The target is a polymerase nucleotidyl transferase domain-containing protein from the TACK group: MSFPREDLAIEIQTWKLRELLKWRDYLEILVEAVKTVFGEGAEVYVFGSAVEGKLTVDSDVDIAIVLEGPPRAFWEKSRLLSRLWKVMEEKGVPWWYPFEIDLLTKEELSLLEGAKLVRVL

The starting design is a 92-residue minibinder: RRRYREYRQIFYRIMEGLPPPERDLAREAYDLFRQYARAEDLGQDPDELAEELKEALRRLRDFIREHPDDFSPAGISVPELLNLIEELIEEL

The predicted pose of the binder on its target:
């Protein structure tokens, strides 16, 4: 870490929380990047603490991207997610932004039992 | 799990310490780690994910070992970071 002093570490945590609270703005960029990488047929859902209004400094913004035929191989999913991140970063999303993104089928989406899902694409 | 949060911080330290072109290696490993952490919830095969994650972590470890001058860790030494990567590999 480039901030060895305690007051600098507190400053980083405060700044991270401020950026986390802007998740709707960054989500708009994510949606455009999803269209770029996966096309107009992809669906995007937000769930977890962000949509429940329960964000803390350690929270993630949980994203499900639903595709008709996502790759079965996990390394291929990771490569696609890396491609998505490159587009998002080019459009202004911080590389460290805590989007937790899953590429899912509709069947896999149904396994997120009990979650409040908000569709945004 | 509390282990998920600990390892997530390790991945962020690794990504922070790498220059942008090489950060992709760390991000790919982190994406596999996230898939591994959610495998049970999504009905995915955790053993297959663990094998892929171990390979990604070994590539990351080897890169850092071979290019210590390209790695600028923030607040953690390269040997300590390499030990944490090995620890995760052994746990999988």
């Amino acid at each position: 870490m480039s901030f060895p002093r305690e007051d600098l570490a507190i400053e980083i945590q405060t700044w991270k929380l401020r950026e986390l609270l802007k998740w709707r703005d960054y989500l708009e960029i994510l949606v455009e990047a999803v269209k770029t990488v996966f096309g107009e047929g992809a669906e995007v859902y937000v769930f977890g603490s962000a949509v429940e209004g329960k964000l803390t400094v350690d929270s993630d913004v949980d994203i499900a991207i639903v595709l008709e035929g996502p790759p079965r191989a996990f390394w291929e999913k990771s490569r696609l997610l890396s491609r998505l991140w490159k587009v998002m970063e080019e459009k202004g999303v911080p590389w460290w932004y805590p989007f937790e993104i899953d590429l899912l089928t509709k069947e896999e989406l149904s396994l997120l039992e009990g979650a409040k899902l908000v569709r945004v694409l | 799990r509390r282990r998920y949060r600990e390892y997530r911080q390790i991945f962020y330290r690794i990504m922070e310490g790498l220059p942008p072109p090489e950060r992709d290696l760390a991000r790919e490993a982190y994406d596999l780690f996230r898939q591994y952490a959610r495998a049970e919830d999504l009905g995915q095969d955790p053993d297959e994910l663990a094998e892929e994650l171990k390979e990604a972590l070994r590539r990351l470890r080897d890169f850092i070992r071979e290019h210590p001058d390209d790695f600028s860790p923030a607040g953690i030494s390269v040997p300590e970071l390499l030990n944490l990567i090995e620890e995760l590999i052994e746990e999988l």

The binder's second helix lies across a target helix bearing F74, W85 and E89, and reaches the strand around the target's E100. Its first helix meets target loops at D58, D60 and W95, while its third sits against the target's F74.

All structures and outcomes here are computed, not measured, and each effect comes from comparing predicted interfaces. Every trial edits the running best binder, which at first is the starting design.

## Trial 1: Y12K

In which direction does Y12K push binding?

Prediction: Downward. The binder's Y12, in helix 1, only grazes the target's W95, W96, Y97 and P98, yet with lysine there the complex has no reliable placement. An aromatic ring may suit this largely nonpolar patch better than a charge does.

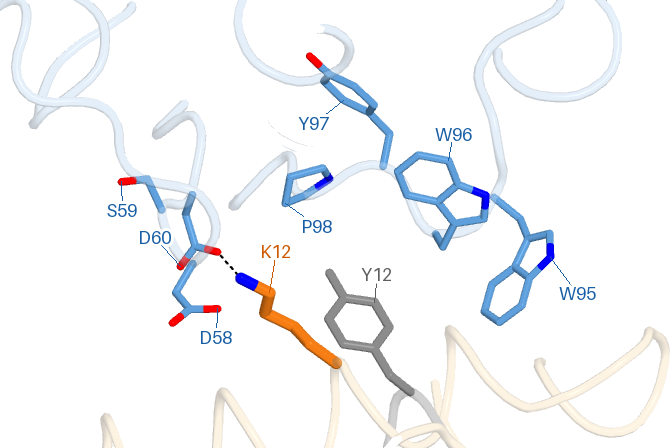
Y12K near the target's W95, W96, Y97 and P98, with the old side chain gray, the new one orange and target residues blue. Dashes in these pictures mark polar contacts in a single prediction; the text goes by what most predictions agree on, which may be fewer bonds.

## Trial 2: M15T+R27Y+D31A+A74S

Does M15T+R27Y+D31A+A74S at least match the running best?

Prediction: No, it falls far short. Before the edits, the binder's M15 rests on the target's W95, and R27 on W85 while pairing with E89 and hydrogen bonding to the W95 backbone. The binder's D31 meets the target's S78 and L81, and its loop residue A74 has no lasting contact. The variant docks uncertainly, and no single edit can be blamed.

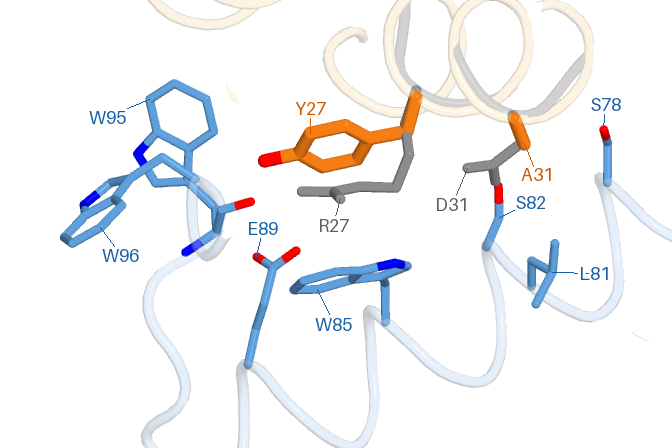
R27Y and D31A, overlaid on the earlier pose, near the target's S78, L81, W85, E89 and W95.

## Trial 3: G75K

What's the effect of G75K on binding?

Prediction: Strongly negative. The binder's G75 has no regular target contact, so contacts don't explain why the pose becomes unreliable. Glycine permits unusual backbone angles, which this loop may need.

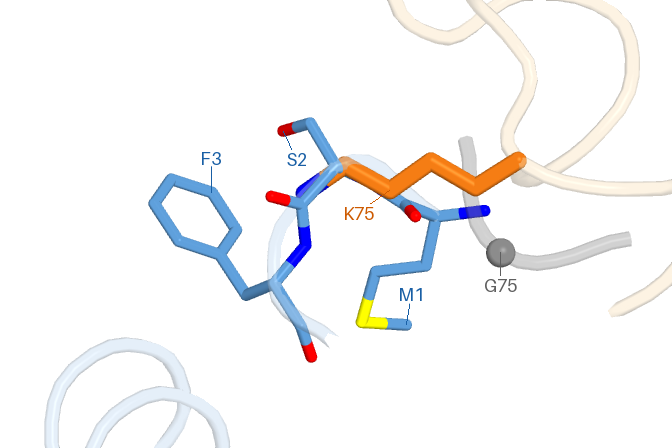
G75K, overlaid on the earlier pose, near the target's M1, S2 and F3.

## Trial 4: R34E

Which way does R34E move binding?

Prediction: Sharply downward. The binder's R34, in helix 2, lies against the target's E100 and hydrogen bonds to the I101 backbone. Glutamate leaves no convincing pose, probably because it cannot donate that bond and brings negative charge to an acidic strand.

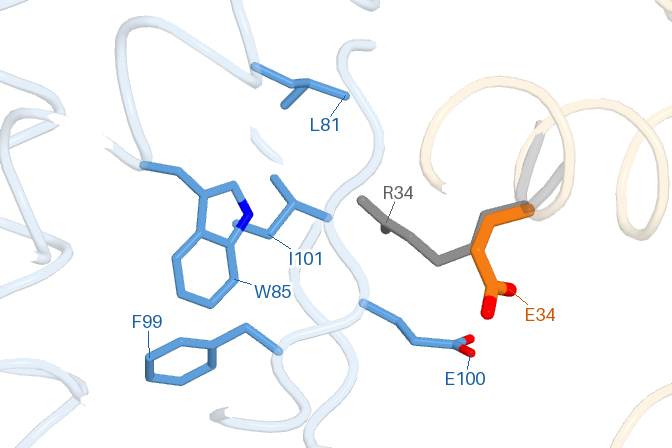
R34E, overlaid on the earlier pose, near the target's F99, E100 and I101.

## Trial 5: E6T

The bar is the running best. Does E6T clear it?

Prediction: No, it falls short. The binder's E6 makes no consistent target contact, so the interface offers no explanation for the uncertain docking. Threonine is a poorer helix former and might unsettle helix 1.

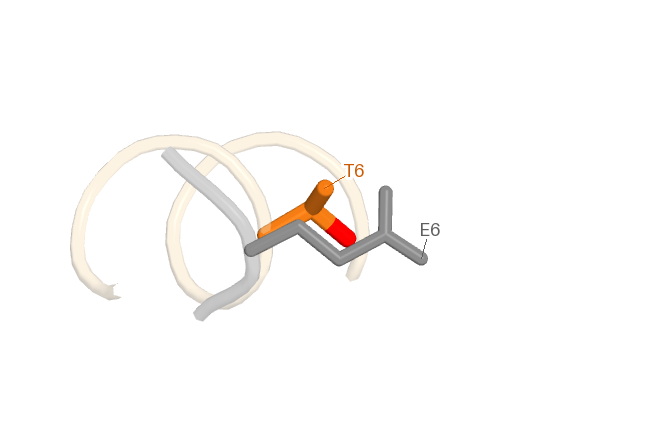
E6T, overlaid on the earlier pose, with no target residue close enough to draw.

## Trial 6: E52P

What does E52P do to binding?

Prediction: Negative. The binder's E52 leans on the target's F74 and hydrogen bonds to the W75 backbone. With proline, no dependable pose emerges. Its ring cannot make that bond and may also kink helix 3.

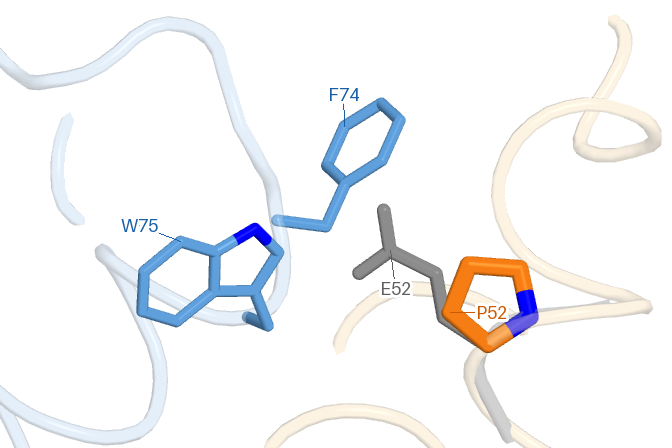
E52P, overlaid on the earlier pose, near the target's F74 and W75.

## Trial 7: R23V

In which direction does R23V push binding?

Prediction: Downward. The binder's R23, in helix 2, lays its long side chain on the target's W95. Valine is probably too short to do the same, and the placement becomes doubtful.

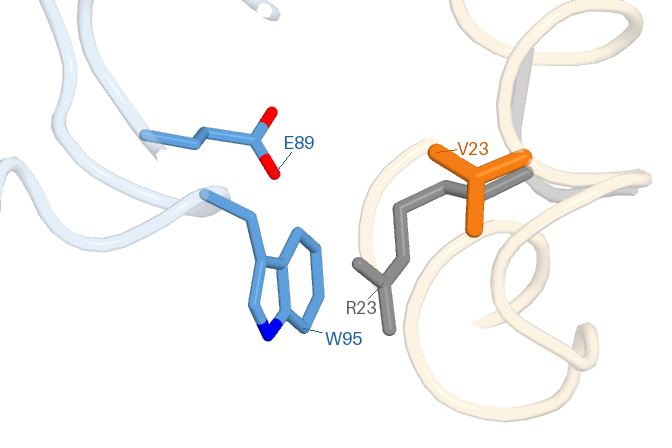
R23V, overlaid on the earlier pose, near the target's E89 and W95.

## Trial 8: D24E

Is the D24E variant at least as good as the running best?

Prediction: No, it falls well short. The binder's D24, in helix 2, forms a salt bridge with the target's K86. Glutamate keeps the charge but yields no trustworthy pose, suggesting that the extra length fits poorly here.

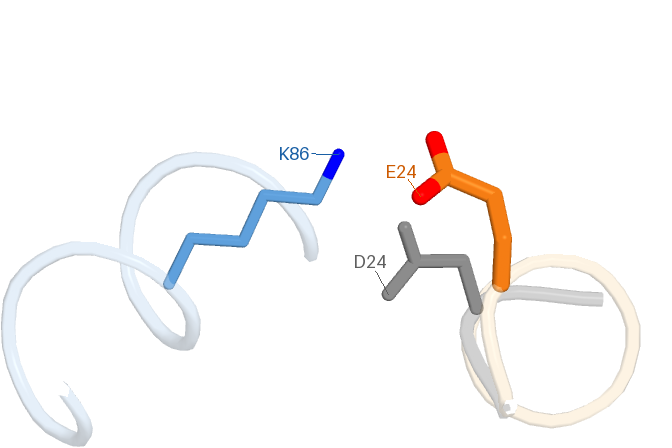
D24E, overlaid on the earlier pose, near the target's K86.

## Trial 9: E28Q+Y30R+L49I+R59E

What's the effect of E28Q+Y30R+L49I+R59E on binding?

Prediction: Strongly positive, and this becomes the running best. In binder helix 2, Y30 only brushes the target's E100, whereas R30 hydrogen bonds to the target's Y97 backbone. Q28 gives up E28's faint contact with the target's S78, R79 and S82. In binder helix 3, I49 meets the target's F74 as leucine did, and position 59 stays off the interface.

The pose shifts. The binder's Q9 now bonds to the target's D58 backbone, and Y12 settles on P98 and bonds to E100. The binder's E16 leaves the target's W95, and E52 loses its bond to W75. Arginine's new bond may help, but the four edits share the credit, and all carry forward.

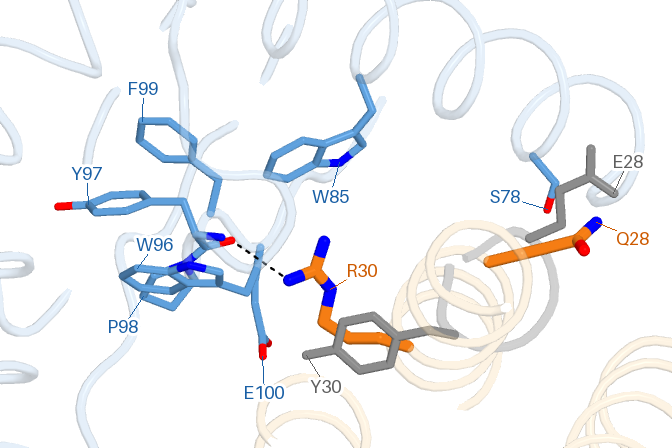
Y30R and E28Q near the target's S78, W85, Y97 and E100.

## Trial 10: Y12K+L32W+D41W+Q44M

Which way does Y12K+L32W+D41W+Q44M move binding?

Prediction: Far downward. All four binder positions touch the target beforehand: Y12 at P98 and E100, L32 at F74, D41 at L111, and Q44 through a hydrogen bond to the R72 backbone. The variant has no settled pose. Y12K is already unfavorable alone, though the bulky tryptophans or methionine's poor hydrogen bonding could contribute.

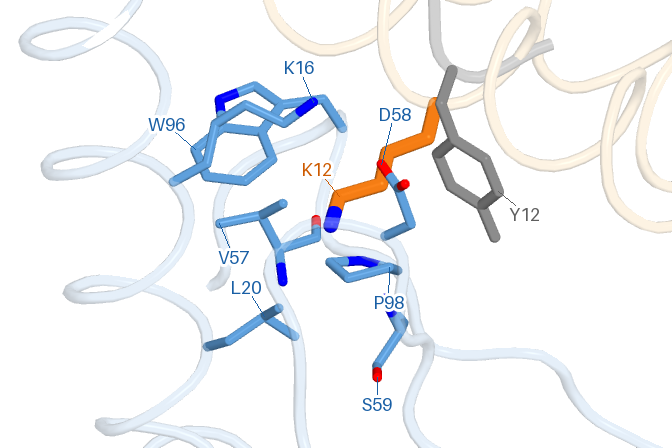
Y12K, overlaid on the earlier pose, near the target's K16, D58, W96 and P98.

## Trial 11: Y12M

Does Y12M reach the bar set by the running best?

Prediction: No, it misses by a wide margin. Methionine has neither the ring that the binder's Y12 rests on the target's P98 nor the hydroxyl it can offer E100. Docking becomes unreliable, so nonpolar character alone seems insufficient.

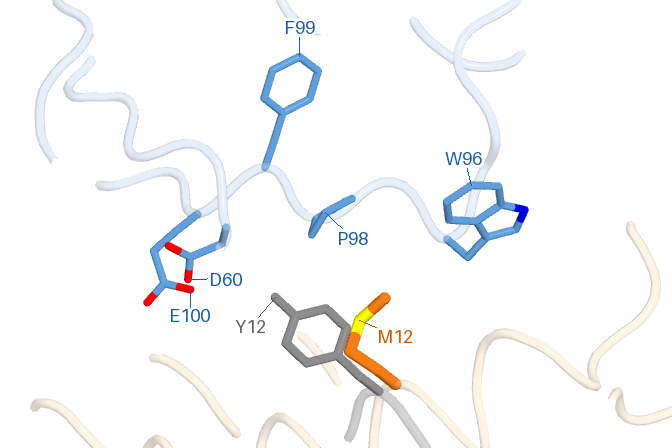
Y12M near the target's W96, P98 and E100.

## Trial 12: L32S

What's the effect of L32S on binding?

Prediction: Strongly negative. The binder's L32, in helix 2, nestles against the target's F74. Small, polar serine presumably leaves that ring poorly covered, and no clear pose remains.

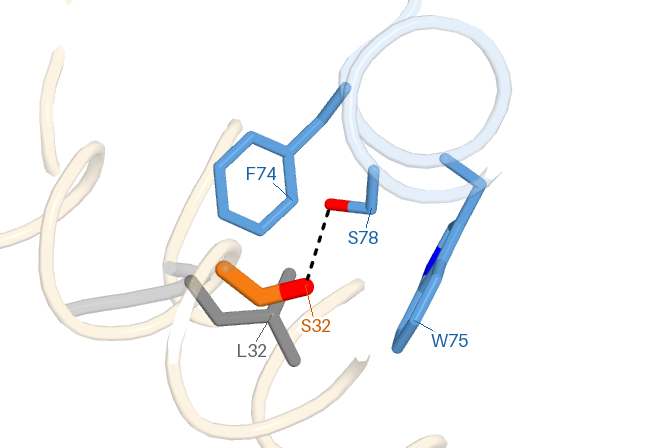
L32S near the target's F74, W75 and S78.

## Trial 13: L42E

In which direction does L42E push binding?

Prediction: Steeply downward. The binder's L42, in helix 2, sits against the target's E108 and L111. In a shifted pose, glutamate instead meets the target's F74 and forms a salt bridge with K77.

The binder's R30 trades the target's Y97 backbone for E89 and the W95 backbone, and A26 gains contact with W95. Meanwhile the binder's Y12 loses its bond to the target's E100, and R27 comes off W85. A negative charge probably fits badly beside the target's E108, and the new salt bridges apparently don't compensate.

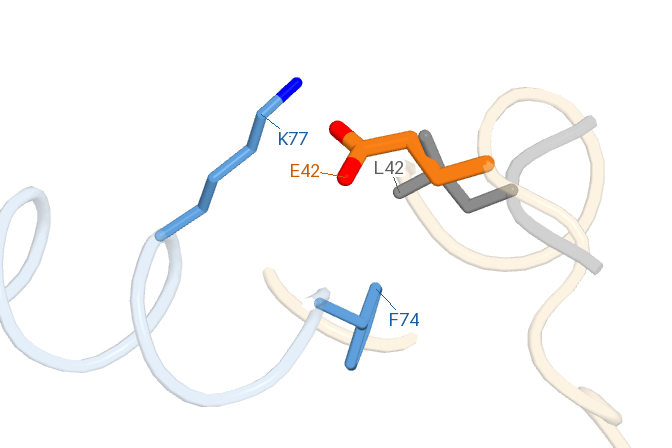
L42E, with the old binder overlaid on the new pose, near the target's F74 and K77.

## Trial 14: M15L+R23L+R30H+R34V

Can M15L+R23L+R30H+R34V match the running best?

Prediction: No, it falls far short. Beforehand, the binder's M15 and R23 cover the target's W95, with M15 also reaching W96. The binder's R30 bonds to the target's Y97 backbone, and R34 pairs with D62, E100 and D102. The variant cannot be placed reliably. Removing three arginines opposite a partly acidic surface is a plausible cause, but the edits can't be separated.

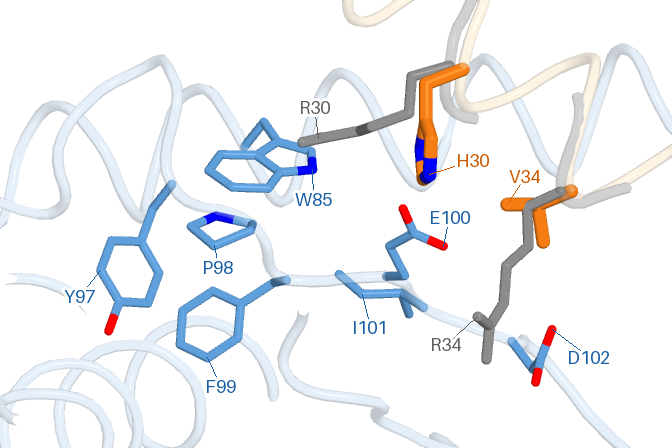
R34V and R30H, overlaid on the earlier pose, near the target's Y97, E100 and D102.

## Trial 15: R30K

What does R30K do to binding?

Prediction: Positive, making this the running best. Where the binder's arginine bonds to the target's Y97 backbone, lysine bonds to the F99 backbone, lies against E100 and forms a salt bridge with it. Its compact charged tip may fit this strand better.

The binder's D31 also gains a hydrogen bond to the target's W85. In exchange, the binder's R34 loses its salt bridge to the target's E100, and R8 its bond to the D58 backbone.

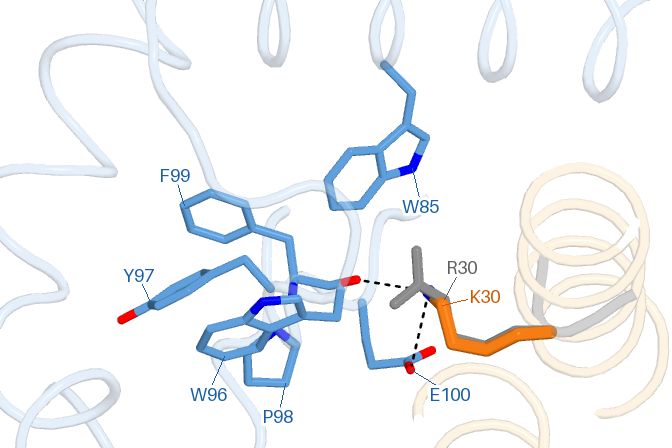
R30K near the target's Y97, F99 and E100.

## Trial 16: R27N

Which way does R27N move binding?

Prediction: Sharply downward. Despite sitting near the target's positive K86, the binder's R27 rests on W85, pairs with E89 and bonds to the W95 backbone. Asparagine leaves the docking uncertain, likely because it lacks both the reach and the charge.

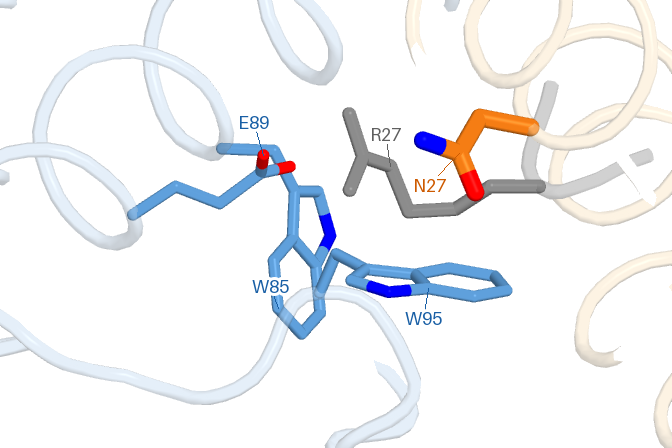
R27N near the target's W85, E89 and W95.

## Trial 17: L18M

Is the L18M variant at least as good as the running best?

Prediction: Yes, it surpasses it and takes its place. Neither leucine nor methionine at this binder loop position keeps a contact with the target, so the contacts don't explain the gain.

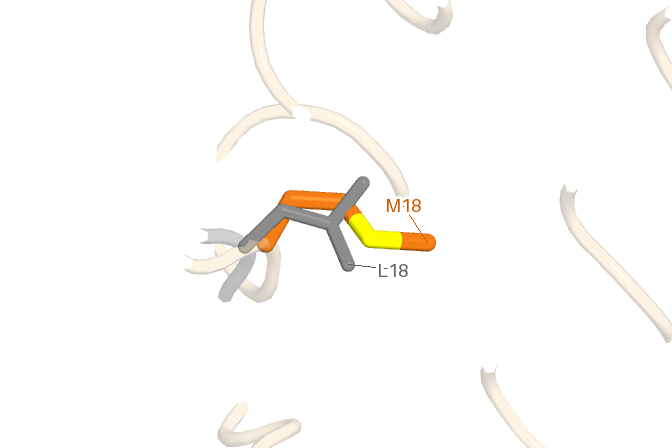
L18M, with no target residue close enough to draw.

## Trial 18: Q9R+Y12R+E16R+D24E

What's the effect of Q9R+Y12R+E16R+D24E on binding?

Prediction: Strongly negative. In binder helix 1, R9 loses Q9's hold on the target's D58, and R16 loses E16's salt bridge to the target's K16. The binder's R12 leaves the target's P98 and E100 for D58 and a salt bridge with D60.

In binder helix 2, E24 bonds to the target's S82, whereas D24 sat near the like-charged E89. The binder's D31 also loses the target's W85. The losses seem to outweigh the gains, though no edit is isolated.

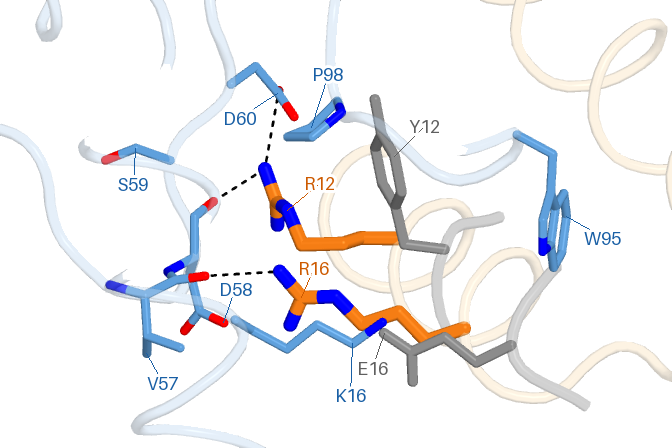
Y12R and E16R near the target's K16, D58, D60 and P98.

## Trial 19: E16R+D31H+E48D+I49L

In which direction does E16R+D31H+E48D+I49L push binding?

Prediction: Far downward. The binder's R16 leaves the target's K16 for W95, and H31 bonds to the target's E100 and D102 instead of W85. In binder helix 3, positions 48 and 49 both lose the target's F74, which E48 only skimmed.

The pose shifts, bringing the binder's R23, D24 and Q28 to the target's E89, S82 and F74, respectively. The binder's R8 comes off the target's E100, and Q9 off D58. Loosening helices 1 and 3 may be the cost, but no one edit can be singled out.

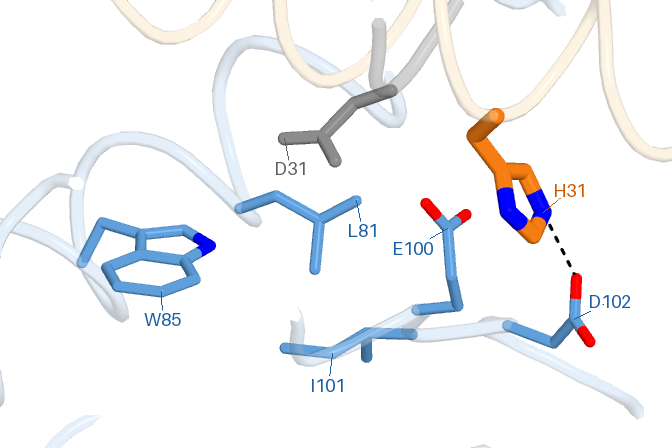
D31H near the target's W85, E100 and D102.

## What this target wants

The best design overall comes from trial 17 and carries L18M+E28Q+Y30K+L49I+R59E. Its modelled interface is confident, and it is predicted to bind far better than the start: RRRYREYRQIFYRIMEGMPPPERDLARQAKDLFRQYARAEDLGQDPDEIAEELKEALRELRDFIREHPDDFSPAGISVPELLNLIEELIEEL

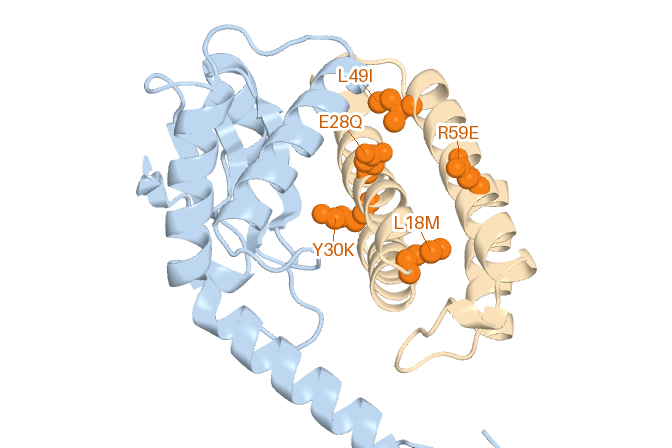
The final complex, with the target pale blue, the binder pale orange and side chains that differ from the start as orange spheres.

The predictions favor long, positive side chains along binder helix 2. R23 covers the target's W95, and R27 spans W85, E89 and the W95 backbone. K30, preferred over arginine, engages the target's F99 backbone and E100, while R34 and R38 meet D102, with R34 also reaching D62.

They also favor tyrosine at binder position 12, against the target's P98 and E100, and leucines at 32 and 42, against the target's F74 and L111, respectively. The binder's M15 on the target's tryptophans, Q35 and I49 on F74, and R8, Q9 and E16 at the target's D60, D58 and K16 support the modelled interface, though their individual worth is untested.

The predictions argue against shortening the binder's R23 or R27, placing an acid at 34 or 42, replacing Y12 or L32, or putting proline at 52. Even the mild D24E, and the edits at E6 and G75, which lack steady contacts, lower predicted binding. New salt bridges can accompany a poorer prediction too, so each is best weighed against the contacts it displaces.